Researcher: The target is a restriction endonuclease from Gammaproteobacteria, possibly just one domain of it, and the binder is an antibody Fv.

Target sequence: MNELLINKTYSCPYCGERIDTFIDTSQGNHQTVEDCSVCCRPIELNIEIDISSQEVNLTAQTDSE

Starting design: VH: EVQLVESGGGLVQPGGSLRLSCAASGFTVRSYIIHWVRQAPGKGLEWVGWIDSEGGKTNYADSVKGRFTISADTSKNTAYLQMNSLRAEDTAVYYCARLMDLKKITEDTGVSFAYWGQGTLVTVSS VL: DIQMTQSPSSLSASVGDRVTITCRASQDLWYDVAWYQQKPGKAPKLLIYSASTLQSGVPSRFSGSGSGTDFTLTISSLQPEDFATYYCQQAWTSSWTFGQGTKVEIK

In silico complex, binder last:
Amino acid sequence: MNELLINKTYSCPYCGERIDTFIDTSQGNHQTVEDCSVCCRPIELNIEIDISSQEVNLTAQTDSE
Amino acid sequence: EVQLVESGGGLVQPGGSLRLSCAASGFTVRSYIIHWVRQAPGKGLEWVGWIDSEGGKTNYADSVKGRFTISADTSKNTAYLQMNSLRAEDTAVYYCARLMDLKKITEDTGVSFAYWGQGTLVTVSS
Amino acid sequence: DIQMTQSPSSLSASVGDRVTITCRASQDLWYDVAWYQQKPGKAPKLLIYSASTLQSGVPSRFSGSGSGTDFTLTISSLQPEDFATYYCQQAWTSSWTFGQGTKVEIK
Repeated sequence: MNELLINKTYSCPYCGERIDTFIDTSQGNHQTVEDCSVCCRPIELNIEIDISSQEVNLTAQTDSE
Repeated sequence: EVQLVESGGGLVQPGGSLRLSCAASGFTVRSYIIHWVRQAPGKGLEWVGWIDSEGGKTNYADSVKGRFTISADTSKNTAYLQMNSLRAEDTAVYYCARLMDLKKITEDTGVSFAYWGQGTLVTVSS
Repeated sequence: DIQMTQSPSSLSASVGDRVTITCRASQDLWYDVAWYQQKPGKAPKLLIYSASTLQSGVPSRFSGSGSGTDFTLTISSLQPEDFATYYCQQAWTSSWTFGQGTKVEIK
């Protein structure tokens, strides 16, 4: 059984702080929102899992509107 | 076009106060964090602090904490740096700056200052 | 605090030379390093972010490399307009720190 929770990191699009987070890979491709631990702005995270390579790709962006 | 214009620099005595302005155009200070960075004559760059006007959150370098206050007036699209208890080592050109505008940030992306004003000189001297 | 140590502090070069400037971080930054160019009396100009990504509008003779703690800015063929001071910057925390600068002078 592969690990289902993985550690990922990204730069906050608002303040630039490098943020650590845990991703639940059991959900497959999904989108979630979390607040920056430094500036508190909401960040949209998009998670895409490449089944063939088992790579987990994380992108971050500002919460539009 | 994104622009930042600093103003309010000048000569001030030690212990004095001065307020700098950073007028923004081409974006809103409500939507972006404004940073202040300074550079003493002949020296390198030193980050001073930032403000997120969408809640009033601020952060400061230890060297200025308790003496400097960053604020913003979103109706004037302007950030301010209030400097109190000024010391000779505060003599510098003061810049305001904004992070780059990236649509998506991957794990390998580090964000950095793409936009800077031209700076305003503060001289603290008796 | 994250310390950024640049080397050399200054160098003299001729037009056409290959110039290499290094920056060492006090901790692992992954790729979170930027490079700036600053000319006298002017604001810094962003050249490179994410260690190796060229900012829009920056000539291709500028390149960045490295990861972790050791980073390099290279100018492949120095031009007259490249005589300036160069700074690295850690982009790991929002309480940014810069290297002390490297002055590139005309020989």

Where does the antibody sit?

Modeller: On a patch of strands and loops that includes target Tyr14, Cys15, Val38 and Cys39, along with the charged Lys8, Glu17, Arg18 and Arg41. Numbering runs sequentially along each chain, without an antibody scheme. All structures and shifts in binding here are computed, and none is confirmed by measurement.

Researcher: Heavy-chain Leu99 rests against target Cys15, and light-chain Thr93 against target Glu17. What do L99G and T93A do?

Modeller: Predicted affinity falls sharply, so the start remains the baseline. No reliable pose emerges. Glycine may leave a cavity beside Cys15, but the two swaps cannot be separated.

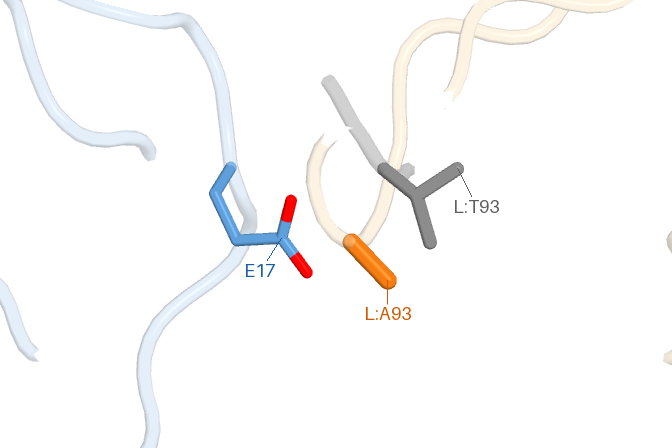
Light-chain T93A, laid onto the baseline pose near target Glu17, with the old side chain gray, the new one orange and the target blue. Here and below, any dashes link polar atoms that lie close in one sampled model; the text follows the consensus of the predictions, so the two can differ.

Researcher: What about heavy-chain W50F with light-chain D32H? The tryptophan covers target Val38 and Cys39, and the aspartate forms a salt bridge with target Arg18.

Modeller: That variant scores far below the baseline and is dropped. Its placement is uncertain, though a smaller ring and a lost negative charge are both plausible costs.

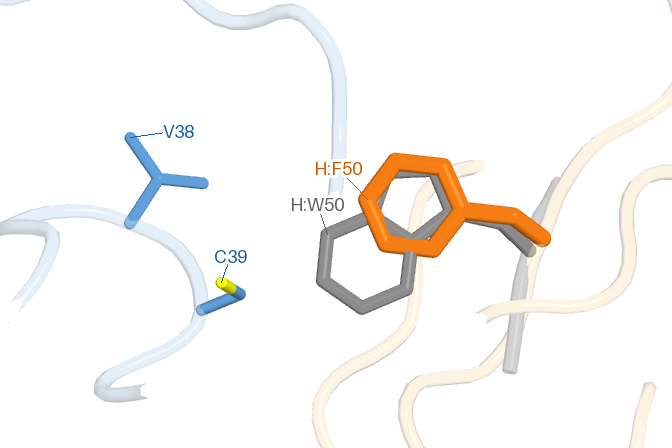
Heavy-chain W50F beside target Val38 and Cys39.

Researcher: Heavy-chain Ile105 touches target Pro13 and Ala60, with a backbone hydrogen bond to the latter, and light-chain Trp96 lies against target Gly16. How do I105L and W96R fare?

Modeller: Predicted affinity rises, and this becomes the baseline. Leu105 keeps the backbone bond and contacts target Ser11 and Pro13, while Arg96 hydrogen-bonds to the Gly16 backbone. Heavy-chain Lys104 and Glu107 gain contact with target Gln61 and Leu58 respectively, though heavy-chain Thr109 loses its bond to target Arg18 and heavy-chain Val111 leaves Gly16. An accessible glycine backbone may suit a hydrogen-bond donor, but either swap could be responsible.

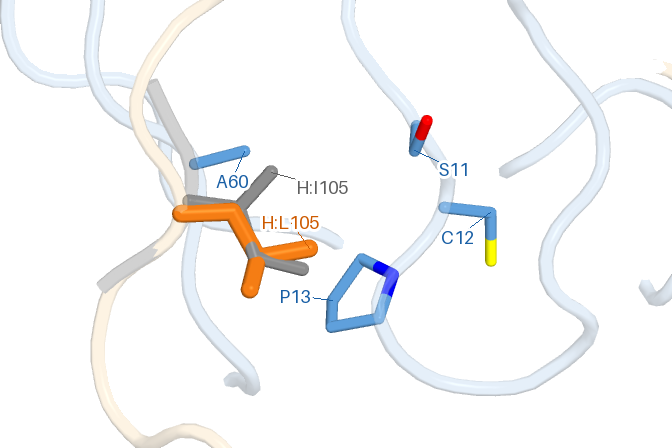
Heavy-chain I105L among target Ser11, Cys12, Pro13 and Ala60.

Researcher: And heavy-chain R30S with light-chain W92Y? Arg30 bonds through its backbone to target Arg41. Trp92 leans on target Arg18, and their backbones share a hydrogen bond.

Modeller: The pair scores above the baseline and is carried forward. Both positions keep those contacts, while Arg18 regains its bond with heavy-chain Thr109 and packs against light-chain Asp32. Removing a positive charge near Arg41 may help, as may fitting a smaller ring beside Arg18.

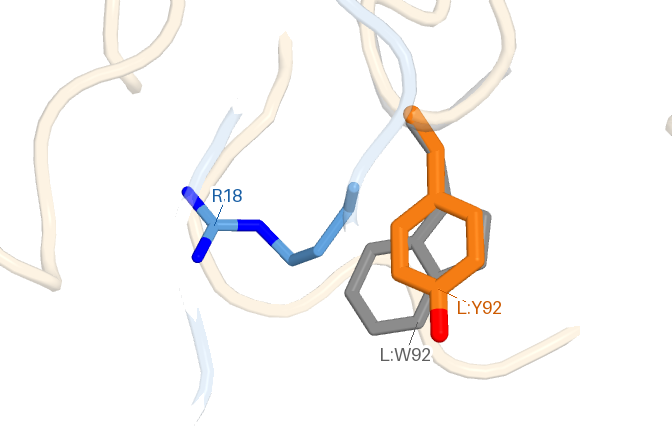
Light-chain W92Y next to target Arg18.

Researcher: Take heavy-chain G110F with light-chain Y92S and S94A. Gly110 grazes target Ser11 and Arg18, Tyr92 holds Arg18, and Ser94 touches target Cys15 and hydrogen-bonds to target Glu17.

Modeller: Predicted affinity falls steeply, and the baseline stands. With no dependable pose, I can only suggest that phenylalanine crowds the interface or that Arg18 misses its aromatic neighbour.

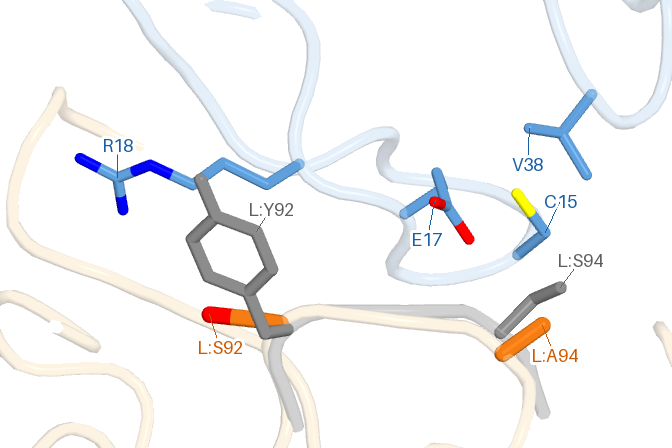
Light-chain S94A and Y92S with target Cys15, Glu17, Arg18 and Val38.

Researcher: Heavy-chain Glu54 lies against target Arg41, and light-chain Asp32 pairs with target Arg18. What follows from E54Y and D32E?

Modeller: The variant scores far below the baseline and is set aside. Tyr54 touches target Arg41 and Pro42, and Glu32 keeps the salt bridge while adding a hydrogen bond to target Ser11. Heavy-chain Lys57 loses target Cys39, and heavy-chain Thr109 loses its Arg18 bond. Larger side chains may displace their neighbours, but these contacts don't readily explain so large a fall.

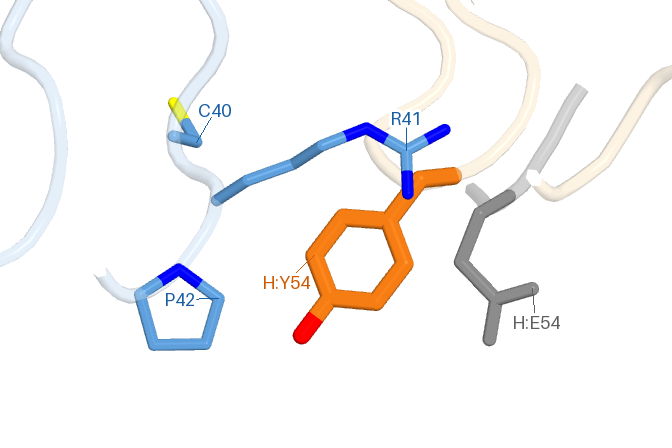
Heavy-chain E54Y near target Cys40, Arg41 and Pro42.

Researcher: How about heavy-chain D52Q and T106L? Asp52 makes a salt bridge with target Arg41, while Thr106 only skims target Leu58 and Thr59.

Modeller: It scores about level, so neither swap is kept. Gln52 touches Arg41 without the charge pairing, and Leu106 stays peripheral. Heavy-chain Ser30 and Glu54 lose contacts with Arg41, as does heavy-chain Lys57 with target Cys39. Why those losses cost so little is unclear.

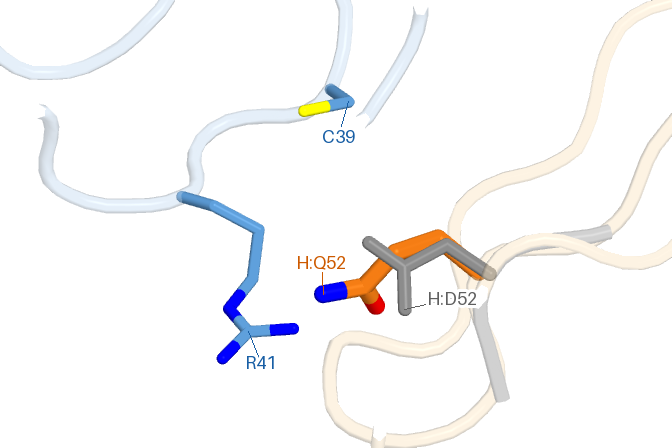
Heavy-chain D52Q beside target Cys39 and Arg41.

Researcher: Consider heavy-chain I33L, D52E and G110S. Ile33 contacts target Cys15, Asp52 pairs with target Arg41, and Gly110 brushes target Ser11 and Arg18.

Modeller: Predicted affinity rises, and all three join the baseline. Leu33 reaches target Tyr14 as well as Cys15. Glu52 keeps the salt bridge and also packs against Arg41, while heavy-chain Glu54 gives up its packing there. Ser110 hardly meets Ser11. Better nonpolar coverage and a longer acidic side chain could each contribute, though neither is isolated.

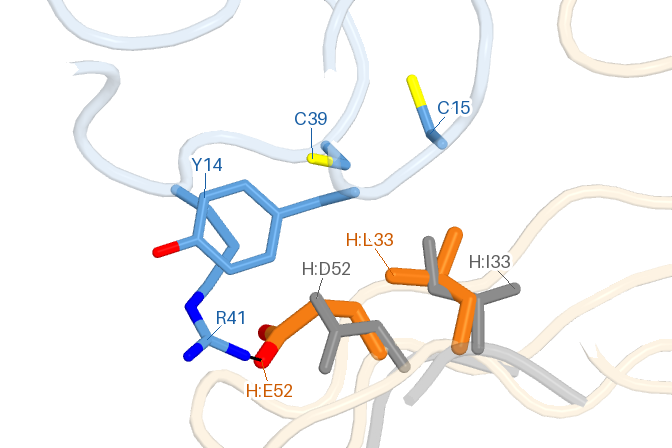
Heavy-chain I33L and D52E with target Tyr14, Cys15, Cys39 and Arg41.

Researcher: What of light-chain W30L and S94A? Trp30 lies on target Thr9 and Arg18. Ser94 touches target Cys15 and bonds to target Glu17 through both backbone and side chain.

Modeller: Predicted affinity is essentially unchanged, and the baseline stays. Leu30 retains only Arg18, which loses its packing with light-chain Asp32. Ala94 keeps Cys15 and the backbone bond. The serine hydroxyl looks dispensable, which suggests that G110F or Y92S drives the fall in the earlier variant containing S94A.

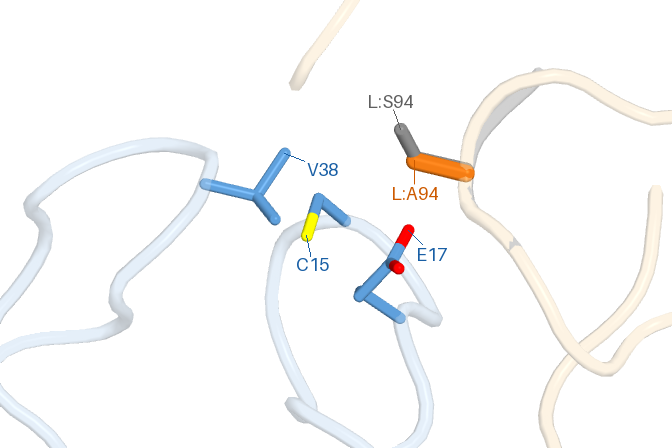
Light-chain S94A near target Cys15, Glu17 and Val38.

Researcher: Suppose light-chain W30E replaces that same ring, alongside heavy-chain S31Q, where the serine scarcely reaches target Tyr14 and Arg41.

Modeller: This scores on a par with the baseline and is not adopted. Gln31 remains marginal. Glu30 forms a salt bridge with target Arg18, but the ring's contacts disappear, as does the packing of light-chain Asp32 against Arg18. Charge pairing may offset the lost surface.

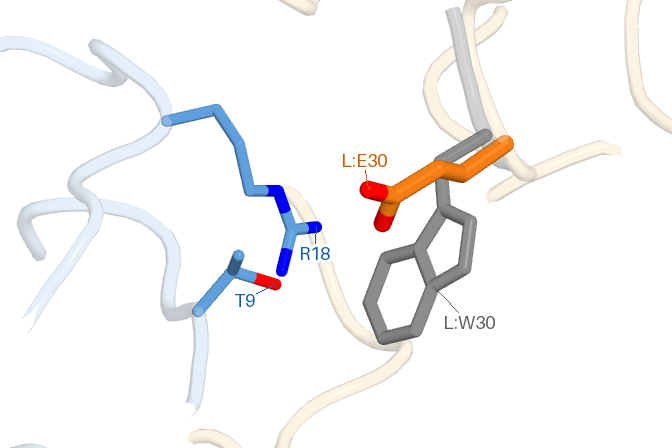
Light-chain W30E with target Thr9 and Arg18.

Researcher: Heavy-chain Leu33 covers target Tyr14 and Cys15, and heavy-chain Glu54 now has a salt bridge to target Arg41. What happens with L33K and E54D?

Modeller: Predicted affinity falls, so the baseline holds. Asp54 keeps the bridge, but Lys33 loses Tyr14, and heavy-chain Trp50 comes off target Val38 and Cys39. A charge in this largely nonpolar patch is a likely cause, although the shorter acid may contribute.

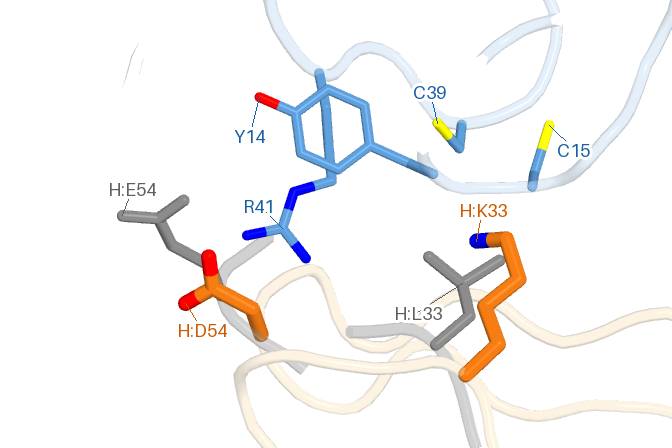
Heavy-chain L33K and E54D among target Tyr14, Cys15, Cys39 and Arg41.

Researcher: And heavy-chain L33M with S110L? Leu33 has those same contacts, and Ser110 just grazes target Ser11.

Modeller: That scores far below the baseline and is discarded. Met33 keeps target Tyr14 and Cys15, and Leu110 makes little contact. However, heavy-chain Leu99 loses Cys15, and heavy-chain Glu107 loses its packing and hydrogen bond with target Leu58. Bulk at position 110 may distort this heavy-chain loop, which would also fit the G110F variant.

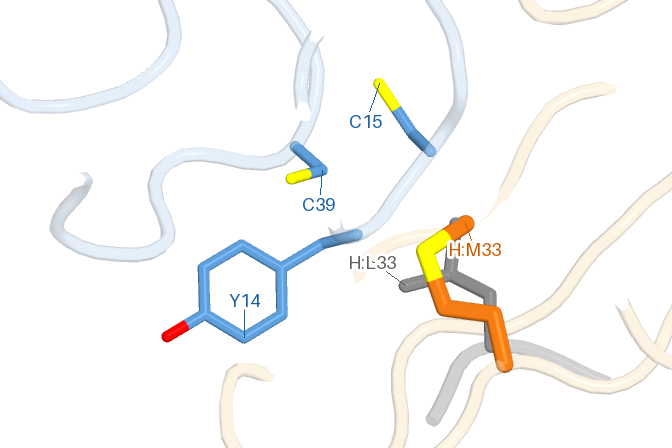
Heavy-chain L33M beside target Tyr14, Cys15 and Cys39.

Researcher: How do heavy-chain W50Y and light-chain D32K compare? Trp50 sits on target Val38 and Cys39, while Asp32 packs and pairs with target Arg18.

Modeller: Predicted affinity falls a long way, and neither is kept. The complex has no trustworthy pose. Lysine would probably repel Arg18, and tyrosine may cover less surface. As with W50F and D32H, both positions change together, so their effects remain entangled.

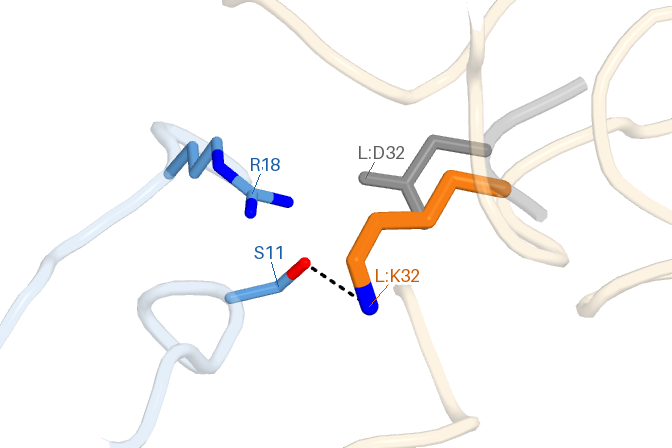
Light-chain D32K near target Ser11 and Arg18.

Researcher: What about heavy-chain E54G and L105I with light-chain W30L? Glu54 pairs with target Arg41. Leu105 touches target Ser11 and Pro13 and bonds to the target's Ala60 backbone. Trp30 covers target Thr9 and Arg18.

Modeller: The variant scores about even, leaving the baseline in place. Gly54 has no lasting contact, and Ile105 trades packing on Ser11 for Ala60 while keeping the backbone bond. Leu30 touches only Arg18, against which light-chain Asp32 no longer packs. All three swaps seem tolerable, unless their effects cancel.

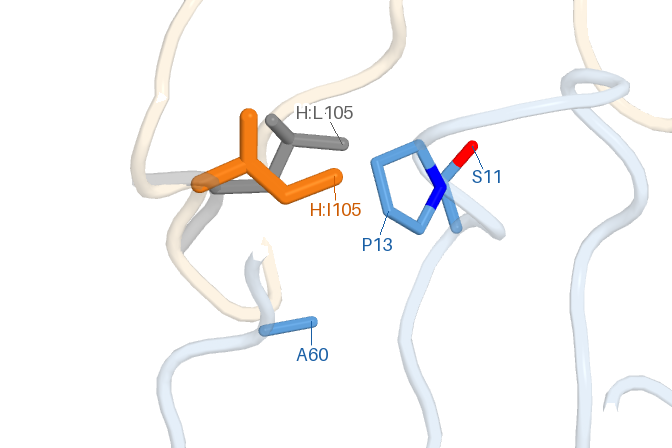
Heavy-chain L105I with target Ser11, Pro13 and Ala60.

Researcher: And the same L105I with heavy-chain L99D, where the leucine rests on target Cys15?

Modeller: Predicted affinity falls sharply, and the variant is dropped. Ile105 keeps target Pro13 and its Ala60 bond, but Asp99 merely brushes target Tyr14. Heavy-chain Leu33, Trp50 and Thr109 lose contacts with target Tyr14, Cys39 and Arg18 respectively, although heavy-chain Lys57 gains a bond to the target's Val38 backbone. Since L105I appears tolerated elsewhere, the likelier cause is placing an acid at a nonpolar contact.

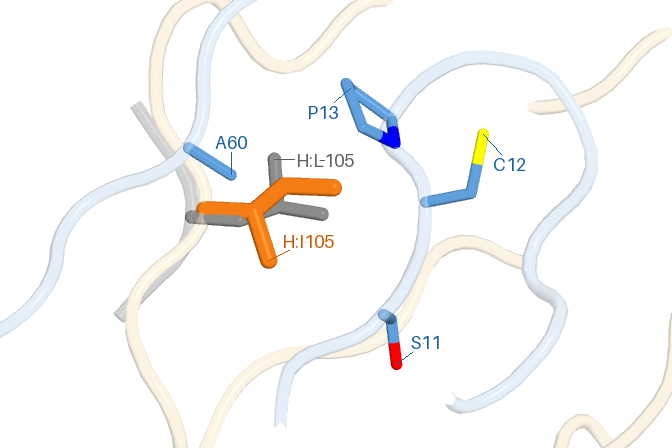
Heavy-chain L105I beside target Ser11, Cys12, Pro13 and Ala60.

Researcher: Which design comes out best overall?

Modeller: The one carrying heavy-chain R30S, I33L, D52E, I105L and G110S with light-chain W92Y and W96R. It scores far above the start, and its interface is predicted with confidence.

Its sequence: VH: EVQLVESGGGLVQPGGSLRLSCAASGFTVSSYLIHWVRQAPGKGLEWVGWIESEGGKTNYADSVKGRFTISADTSKNTAYLQMNSLRAEDTAVYYCARLMDLKKLTEDTSVSFAYWGQGTLVTVSS VL: DIQMTQSPSSLSASVGDRVTITCRASQDLWYDVAWYQQKPGKAPKLLIYSASTLQSGVPSRFSGSGSGTDFTLTISSLQPEDFATYYCQQAYTSSRTFGQGTKVEIK

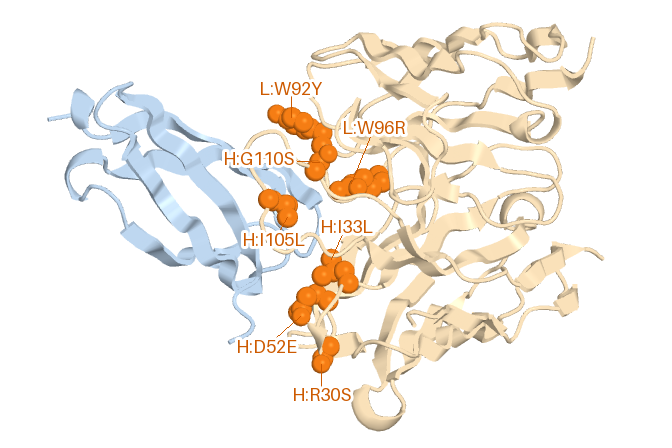
The whole final complex, with the target pale blue, the binder pale orange and side chains that differ from the start as orange spheres.

Researcher: So what does this target want from a binder?

Modeller: The swaps come in groups, so single-position preferences are inferences. The predictions favor nonpolar cover over target Tyr14, Cys15, Val38 and Cys39, supplied by heavy-chain Leu33, Leu99 and Trp50. They also favor acids facing the target's arginines: heavy-chain Glu52 at Arg41, and light-chain Asp32 at Arg18, supported by the ring of light-chain Tyr92.

Around these, the preferred design has light-chain Arg96 donating a hydrogen bond to target Gly16, and a branched nonpolar residue at heavy-chain 105 whose backbone pairs with target Ala60. Heavy-chain Glu107 forms a salt bridge with target Lys8, though no variant tests it. Light-chain positions 30 and 94 look more forgiving, as do heavy-chain 31 and 106.

The predictions argue against charge at heavy-chain 33, glycine or an acid at heavy-chain 99, and bulk at heavy-chain 110. They also disfavor replacing heavy-chain Trp50 or light-chain Asp32, since every variant that does so scores far below its baseline.